Q: How does a small protein grip a surface that is greasy in one place, positively charged in another, and edged by a strand whose backbone still wants hydrogen-bond partners? The target is a BrnT family toxin, and the binder is a 91-residue minibinder.
Target sequence: MELEWDETKRQWTLENRQLDFADVAFIDRASLVSEQDTRQDYGEVRFSSFAYLRGRLINFCWTPRAGGMRIFSMRKANDRERKKYQTR
Starting binder sequence: MKIIGLRAEENKEKNTIEYTFETEKGKAIFKQLPDKKISDKEKAQALAVFLALLAGPEDIKKFEKFILKELKEEKGGKKIGDELKKYLKIQ

The predicted pose of the binder on its target:
Amino acid sequence: MELEWDETKRQWTLENRQLDFADVAFIDRASLVSEQDTRQDYGEVRFSSFAYLRGRLINFCWTPRAGGMRIFSMRKANDRERKKYQTR
Amino acid sequence: MKIIGLRAEENKEKNTIEYTFETEKGKAIFKQLPDKKISDKEKAQALAVFLALLAGPEDIKKFEKFILKELKEEKGGKKIGDELKKYLKIQ
């Protein structure tokens, strides 16, 4: 699977959130919960996903691409999201 | 990763179809809109990417017949299954 992103945004996220878009390759795959993101009309299908990365629940947003996905953002889950995830 | 079960349920409150994939290591969930602002082809592409992330791209082929069979047995899954089969270009 190929991963794509805007490199400037990847570096910002790494510096400001200590999360690397490339680490989607290392998520706990069995923990994956994905939902289509309809909060805006993006002109394309987008998804918001939660999964564990090195024991921490994270969120990442992505869209399908040929052969893989493009990642737009990555962040830690907040307390409400962690609690909701536990009852999933 | 081995996919051992699949369930698709309509969530009318959220206007989504929820796919639950049982795996040997846990349960993964994929939620997608049931309706047609997005074509069945686009829905199948997104499902294929999710499956590649969940199982690995090589393992999708190993479980393809199982996944397609389980989609046909679930409400709302047949059309997506038909498009997924075309997308994977299986026959």
């Amino acid at each position: 699977m190929e991963l794509e992103w805007d490199e400037t945004k990847r570096q910002w996220t790494l510096e400001n959130r200590q999360l690397d878009f490339a680490d989607v390759a290392f998520i706990d795959r069995a923990s994956l919960v994905s939902e289509q993101d309809t909060r805006q009309d993006y002109g394309e299908v987008r998804f918001s996903s939660f999964a564990y990365l090195r024991g921490r629940l994270i969120n990442f947003c992505w869209t399908p691409r040929a052969g893989g996905m493009r990642i737009f953002s990555m962040r830690k889950a907040n307390d409400r999201e962690r609690k909701k995830y536990q009852t999933r | 990763m081995k996919i051992i079960g699949l369930r698709a349920e309509e969530n009318k409150e959220k206007n989504t179809i929820e796919y639950t994939f049982e795996t040997e290591k846990g349960k993964a969930i994929f939620k997608q809109l049931p309706d047609k602002k997005i074509s069945d082809k686009e829905k199948a592409q997104a499902l294929a990417v999710f499956l590649a992330l969940l199982a690995g791209p090589e393992d999708i082929k190993k479980f393809e017949k199982f996944i397609l069979k389980e989609l046909k047995e679930e409400k709302g899954g047949k059309k997506i299954g038909d498009e997924l089969k075309k997308y994977l270009k299986i026959q």

A: Each part of that surface asks for something different. The target's strand residues Val33 to Gln36 can pair with a binder strand. Nearby lie Leu32, Phe47, Trp62, Pro64 and Met69, which suit nonpolar side chains, while Arg29 and Arg88 bring positive charge. The starting binder lays a strand, residues 29 to 32, along the target's strand and sets its first helix over the greasy part. Structures and outcomes alike are computed, not measured: the effect of each replacement is inferred from how a structure prediction model scores the interface.

Q: Start with the binder's strand 3, just before the paired stretch. Ala28 lies lightly against the target's Arg29, Ala30 and Leu32. What does Ala28Tyr do?

A: It is predicted to diminish binding strongly, so the template stays as it was. Tyr28 does find contacts of its own, a side-chain hydrogen bond to the backbone of the target's Ala30 and packing against Ala30 and Ser31. Next door, however, Ile29 loses its backbone pairing with the target's Leu32 and its contact with Val33. The likely reason is size: the bulky ring seems to disturb the strand beside it.

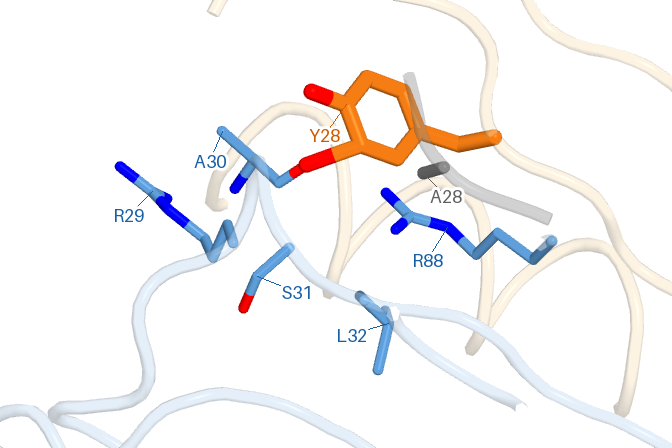
Ala28Tyr in close-up, with the old side chain in gray, the new one in orange and the target's Arg29, Ala30, Ser31, Leu32 and Arg88 in blue. The close-ups each come from a single predicted structure, whose polar contacts are dashed; the text goes by what most predictions agree on, which may be fewer bonds.

Q: Thr23 sits in the neighbouring strand 2 and only grazes the target's Ala30. What about Thr23Lys?

A: This variant, too, is predicted to diminish binding by a large margin, and Thr23 is kept. The model no longer places the binder reliably, so there are no new contacts to interpret. A long, charged side chain may fit poorly where a small one touched alanine, but that is only a guess.

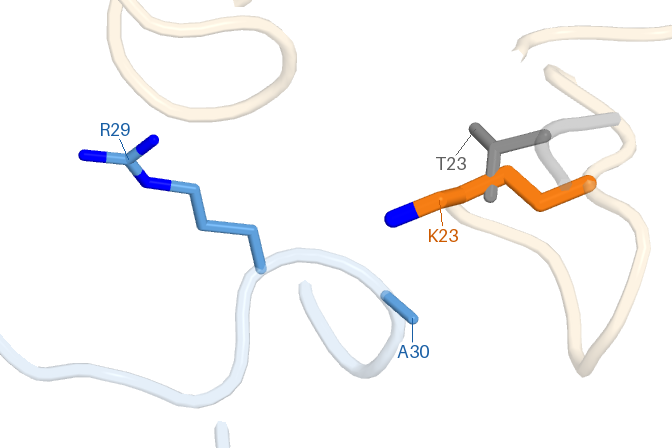
Thr23Lys in close-up, with the target's Arg29 and Ala30.

Q: On the first helix, Ala52 is close to the target's Met1 and Arg29 without resting firmly on either. Does Ala52Phe change the picture?

A: Predicted binding stays about level, and the replacement is not carried forward. Phe52 now rests on the target's Met1, and its backbone hydrogen-bonds to Arg29. Binder residue Ile60 also reaches Met1, while Val49 loses its contact with Gly68. Extra nonpolar contact at Met1 seems to add little here, perhaps because it is offset elsewhere.

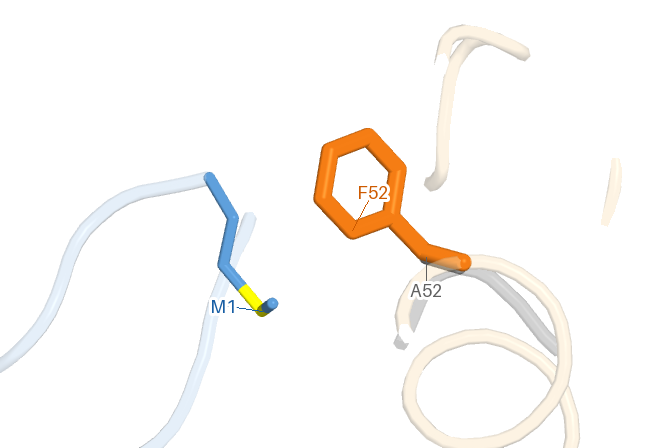
Ala52Phe in close-up, with the target's Met1.

Q: Back to position 28, this time with a nonpolar side chain that has no ring: Ala28Leu?

A: It is predicted to diminish binding plainly, though less severely than tyrosine does, and alanine stays. Leu28 packs against the target's Ala30 and Leu32, yet Ile29 again loses its backbone pairing with Leu32 and its contact with Val33. Both larger side chains gain local contacts at the neighbour's expense, which fits the idea that this spot has room only for something small.

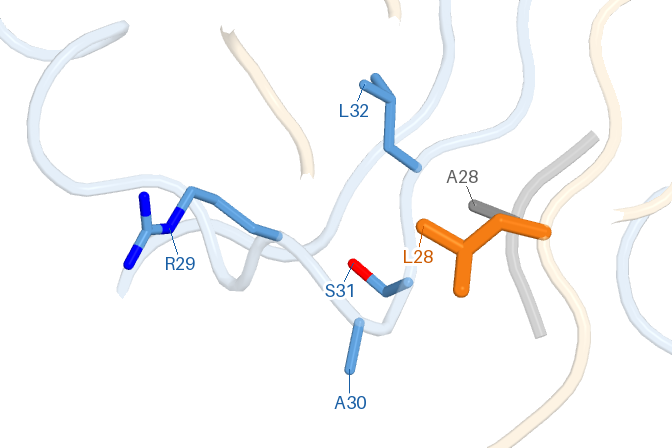
Ala28Leu in close-up, with the target's Arg29, Ala30, Ser31 and Leu32.

Q: Two replacements now come together. Met1, in the binder's opening loop, lies against the target's Arg29 and Ala30; Lys14, in another loop, has no lasting contact with the target. What happens with Met1Ala and Lys14Gln?

A: The pair is predicted to leave binding essentially unchanged, and neither is adopted. Ala1 keeps only a light touch on the target's Arg29, and Gln14 remains clear of the target. Trimming the methionine seems to cost little, though a small effect from one replacement could mask the other.

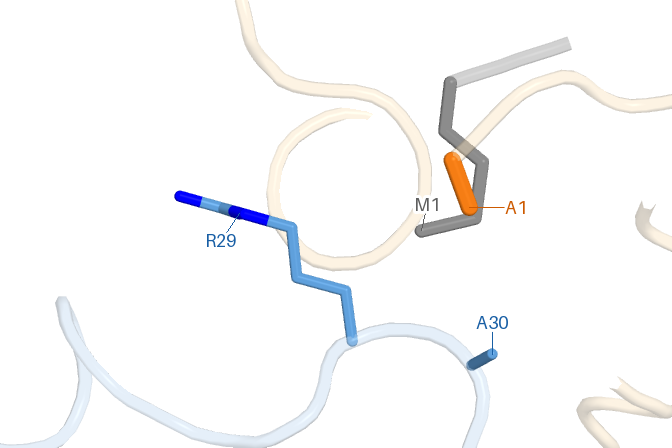
Met1Ala in close-up, with the target's Arg29 and Ala30.

Q: Gly26 begins the stretch of strand 3 near the target and just brushes Ala30. How does Gly26Leu fare?

A: Badly: it is predicted to diminish binding strongly, and glycine is retained. The model loses its reliable placement of the binder, leaving no contacts to compare. Glycine has no side chain, so a leucine here may simply demand space that is not available.

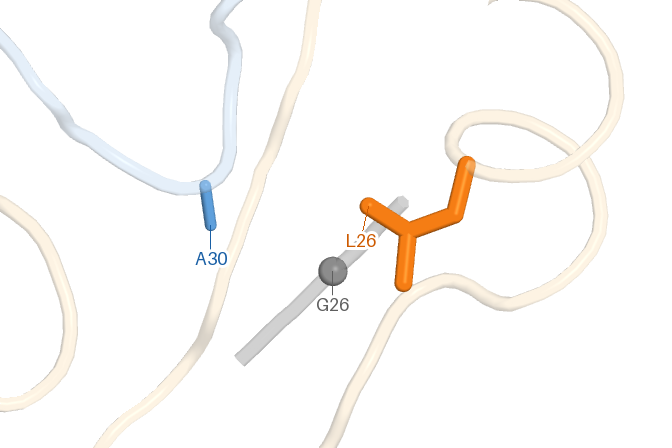
Gly26Leu in close-up, the variant laid onto the earlier design's pose, with the target's Ala30.

Q: Leu53, on the first helix, packs against the target's Met1, Ile27, Leu32 and Met69, and its backbone hydrogen-bonds to Arg29. What does Leu53Phe do?

A: It is predicted to boost binding by a large margin, and Phe53 joins the template. The phenylalanine keeps all those contacts and adds the target's Val24 and Arg29. Around it, Phe30 and Phe50 now reach the target's Trp62, and Leu54 meets Arg29, while Val49 gives up Trp62. A larger nonpolar side chain probably fills this greasy pocket better.

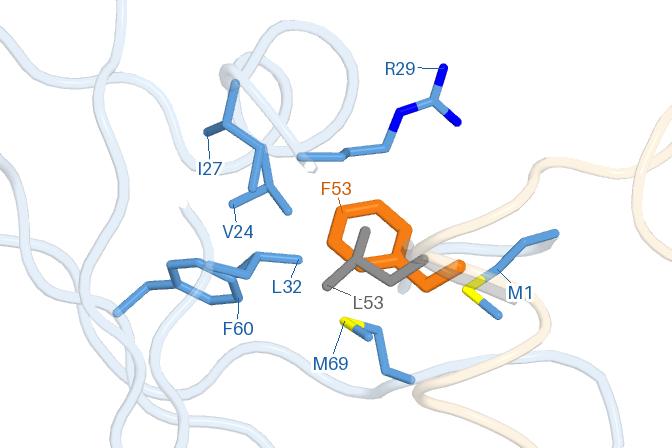
Leu53Phe in close-up, with the target's Met1, Val24, Ile27, Arg29, Leu32, Phe60 and Met69.

Q: The target's Arg29 is positively charged and close by. Could a negative side chain at the same position use it, as in Phe53Asp?

A: This variant is predicted to diminish binding strongly, and Phe53 stays. Asp53 does form a salt bridge with the target's Arg29 and keeps the backbone hydrogen bond, but it loses Val24, Ile27 and Leu32. One charge pair apparently does not repay the lost nonpolar contact, since a charged group is costly to bury among greasy neighbours.

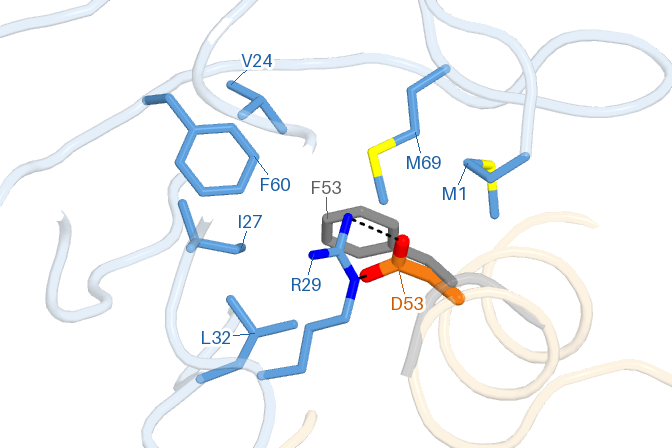
Phe53Asp in close-up, with the target's Met1, Val24, Ile27, Arg29, Leu32, Phe60 and Met69.

Q: Phe30, in the paired strand, lies against the target's Ser34, Phe47 and Trp62. Is Phe30Ile a fair exchange of one nonpolar side chain for another?

A: Not by the model's reckoning: it is predicted to diminish binding sharply, so phenylalanine is kept. No dependable placement of the binder survives. Isoleucine is nonpolar too, so greasiness alone does not seem to be enough; the flat aromatic ring probably matters beside the target's Phe47 and Trp62.

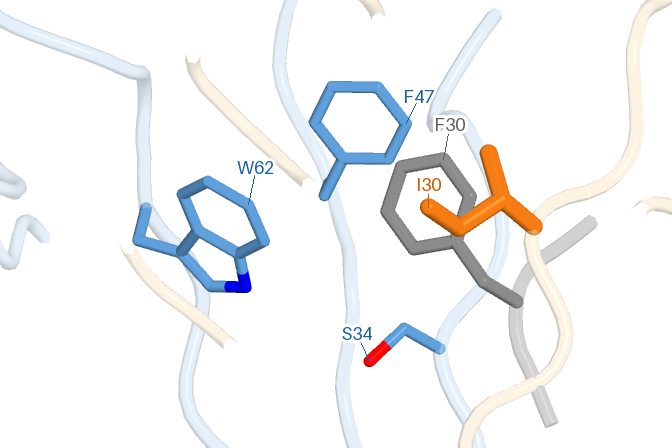
Phe30Ile in close-up, the variant laid onto the earlier design's pose, with the target's Ser34, Phe47 and Trp62.

Q: Its neighbour Ile29 pairs through its backbone with the target's Leu32 and Ser34, while its side chain touches Val33 and Arg88. What follows from Ile29Asp?

A: Predicted binding falls steeply, and Ile29 remains. Both backbone pairings survive, as does the contact with Val33, but the one with the target's Arg88 goes. Strand pairing alone therefore does not hold the prediction up. A likely reason is that a charged side chain suits the nonpolar Val33 poorly, and no salt bridge with Arg88 appears in compensation.

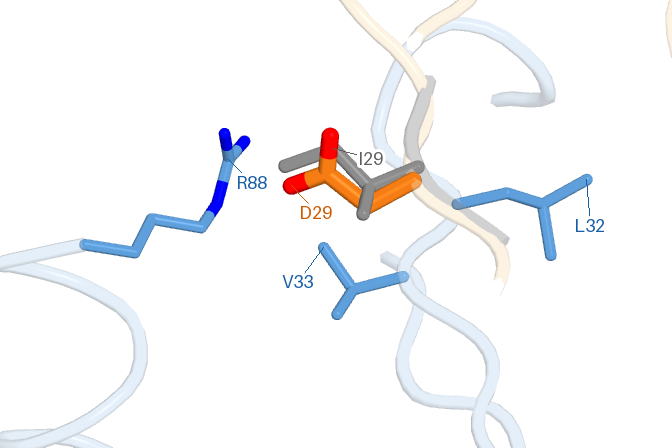
Ile29Asp in close-up, with the target's Leu32, Val33 and Arg88.

Q: Next, another pair: Gln32Ala in the strand, where Gln32 lightly touches the target's Gln36, and Val49Asn on the first helix, where Val49 packs against Pro64, Gly68 and Met69. What is the effect?

A: Together they are predicted to diminish binding plainly, and neither is kept. Ala32 still grazes the target's Gln36. Asn49 makes a side-chain hydrogen bond to the backbone of Gly68 and touches Trp62 and Met69, but loses Pro64. Nearby, Phe30 loses Ser34 and Trp62, and Phe50 also loses Trp62. Polar asparagine may suit this greasy area less well than valine, but the two replacements are not tested apart.

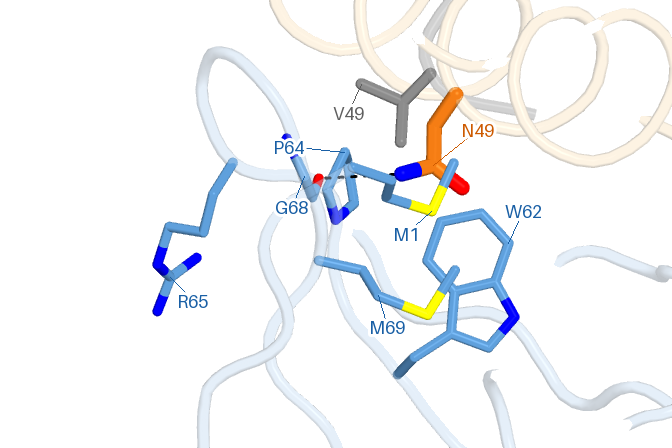
Val49Asn in close-up, with the target's Met1, Trp62, Pro64, Arg65, Gly68 and Met69.

Q: Now the loop after the strand. Leu33 packs against the target's Gln36 and Thr38, with a backbone hydrogen bond to Gln36; Ile38 rests on Val45. What do Leu33Ile and Ile38Thr do together?

A: The pair is predicted to boost binding plainly, and both replacements enter the template. Ile33 keeps every contact Leu33 had. Thr38 exchanges its contact with Val45 for a hydrogen bond to the target's Gln36, and the binder's Glu42 covers Val45 instead. Matching a polar side chain to polar Gln36 is a plausible source of the gain, but the credit cannot be divided between the two.

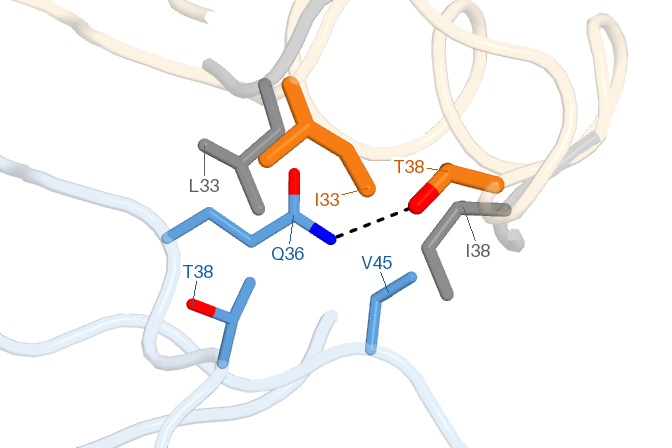
Leu33Ile and Ile38Thr in close-up, with the target's Gln36, Thr38 and Val45.

Q: Return to position 29 with a gentler exchange, Ile29Leu. Same size, same greasiness, different branching: does it matter?

A: It is predicted to diminish binding plainly, so isoleucine holds its place. The backbone pairings with the target's Leu32 and Ser34 persist, and Val33 is still covered, but Arg88 is lost, as it is with aspartate. Lys27 also loses its backbone pairing with the target's Ala30. Isoleucine's shape seems to fit this strand position better.

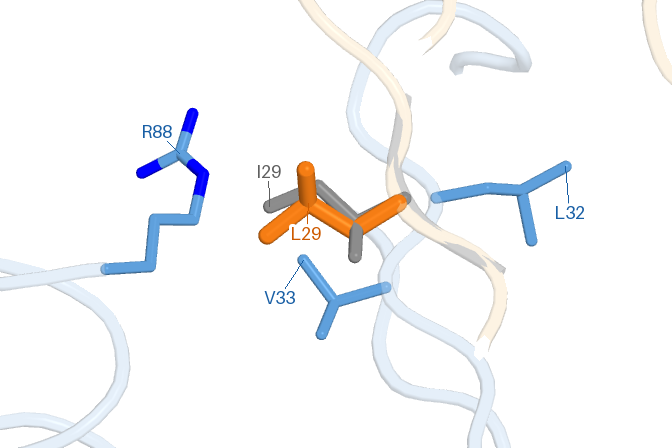
Ile29Leu in close-up, with the target's Leu32, Val33 and Arg88.

Q: On the first helix, Gln45 packs against the target's Pro64. Would a nonpolar side chain do better there, as in Gln45Leu?

A: The variant is predicted to diminish binding strongly, and glutamine is retained. Leu45 still meets Pro64, and Ala46 now does too. The losses lie elsewhere: Gln32 leaves the target's Gln36, and Ile60 leaves Gly67. These shifts do not clearly explain so large a drop.

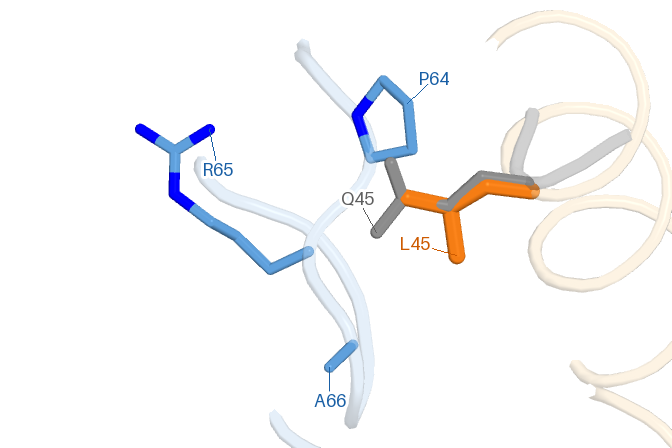
Gln45Leu in close-up, with the target's Pro64, Arg65 and Ala66.

Q: What about a site away from the interface? Glu70, on helix 2, has no lasting contact with the target. Does Glu70Gln matter?

A: Predicted binding barely moves, and the template keeps Glu70. Gln70 makes no lasting contact either. Removing a negative charge this far from the target seems to have little consequence.

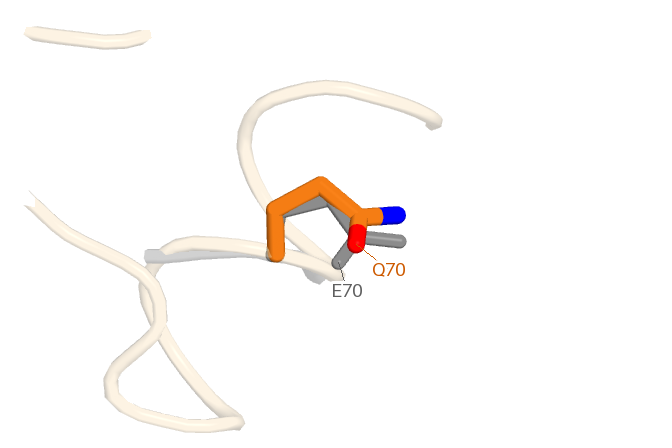
Glu70Gln in close-up, where no target residue is close enough to be drawn.

Q: Two negative charges at once, then: Met1Glu in the opening loop, beside the target's Arg29 and Ala30, and Gln45Glu on the first helix, beside Pro64?

A: Together they are predicted to diminish binding plainly, and both are left out. Glu1 still lies against the target's Arg29 and Ala30, but it comes close to Asp28, which is also negative. Glu45 keeps only a slight touch on Pro64. Repulsion from the target's Asp28 may contribute, though the pair does not show which replacement does the harm.

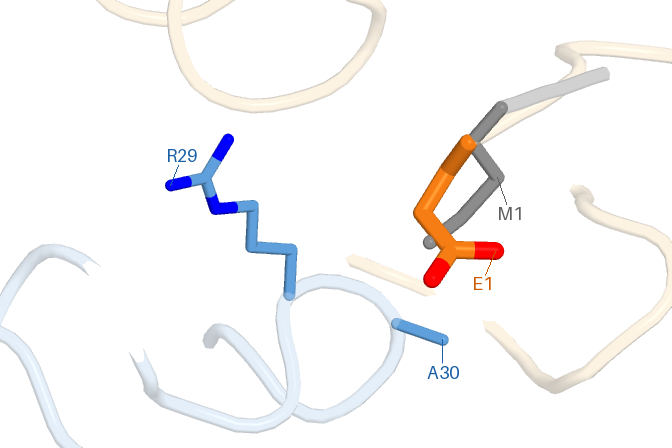
Met1Glu in close-up, with the target's Arg29 and Ala30.

Q: Gly56, in the loop after the first helix, and Lys79, on helix 3, both lack lasting contact with the target. What do Gly56Asp and Lys79Glu do?

A: They are predicted to diminish binding strongly, and neither is adopted. Asp56 gains a salt bridge with the target's Arg29, while Glu79 still makes no lasting contact. Meanwhile Thr38 loses its hydrogen bond to the target's Gln36, and Glu42 loses Val45. Replacing flexible glycine may disturb the loop, but the two effects cannot be separated. What is clear is that a new salt bridge does not rescue the prediction.

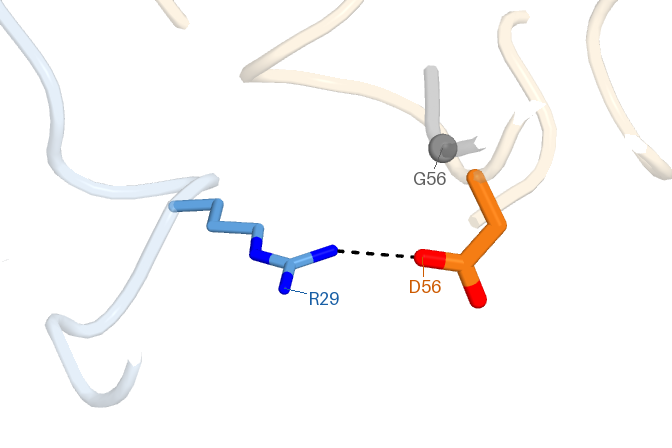
Gly56Asp in close-up, with the target's Arg29.

Q: Finally for the loop, Ile33Leu restores the earlier side chain at position 33, and Asp59Ser alters a loop residue with no lasting target contact. What is the result?

A: The pair is predicted to diminish binding plainly, so Ile33 and Asp59 stay. Leu33 keeps the backbone hydrogen bond to the target's Gln36 and the packing against Gln36 and Thr38; the only contact lost is Gln32 with Gln36. That hints at a preference for isoleucine, but Asp59Ser could share the blame, and the contacts do not settle it.

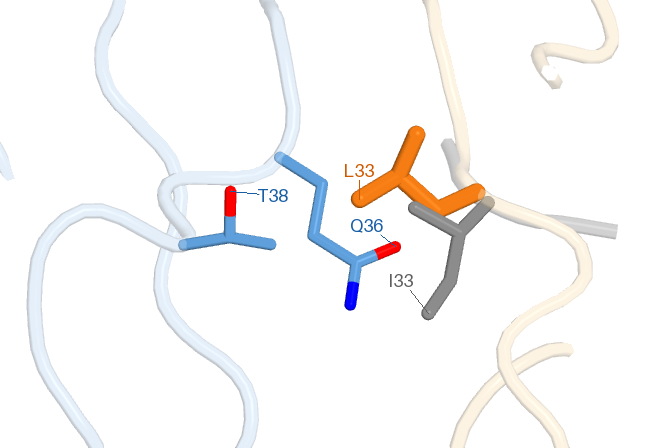
Ile33Leu in close-up, with the target's Gln36 and Thr38.

Q: Which design stands as the best, then?

A: The one carrying Leu53Phe, Leu33Ile and Ile38Thr. Its binding is predicted to be far stronger than the starting design's, and the model places it with confidence. Whether it really binds is unknown.
Best binder sequence: MKIIGLRAEENKEKNTIEYTFETEKGKAIFKQIPDKKTSDKEKAQALAVFLAFLAGPEDIKKFEKFILKELKEEKGGKKIGDELKKYLKIQ

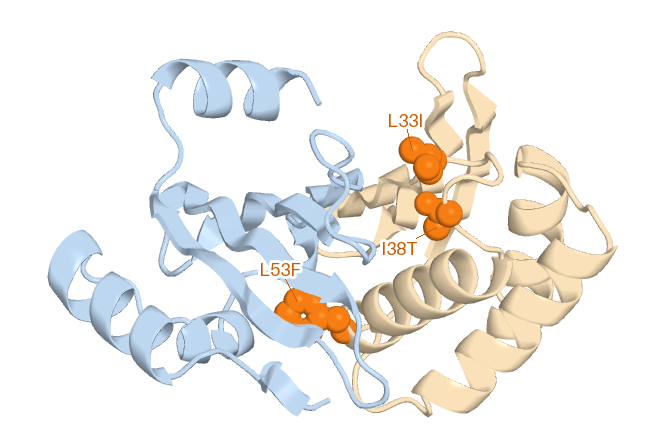
The whole final complex, with the target in pale blue, the binder in pale orange and the side chains that differ from the start as orange spheres.

Q: What does this target want from a binder?

A: The predictions favor a large aromatic side chain at position 53, set among the target's Val24, Ile27, Leu32 and Met69; leucine does less well there, and aspartate fails despite its salt bridge. They favor phenylalanine at 30, facing Phe47 and Trp62, and isoleucine at 29, where strand pairing alone is not enough. Position 28 should stay small, and the predictions also favor leaving Gly26 and Thr23 alone.

At 45, glutamine beats leucine, and glutamate looks doubtful, though it is tried only alongside another replacement. Isoleucine at 33 with threonine at 38 works as a pair near the target's Gln36, with the credit unshared. Valine at 49 looks preferable to asparagine, again with some doubt. Position 1 seems tolerant of trimming, but a negative charge there, near the target's Asp28, is a risk.

The broader lesson is to fill the greasy pocket and protect the strand pairing first. In these predictions, a salt bridge to the target's Arg29 never makes up for disturbing either the pocket or the binder's own loops, though the loop case rests on a paired change.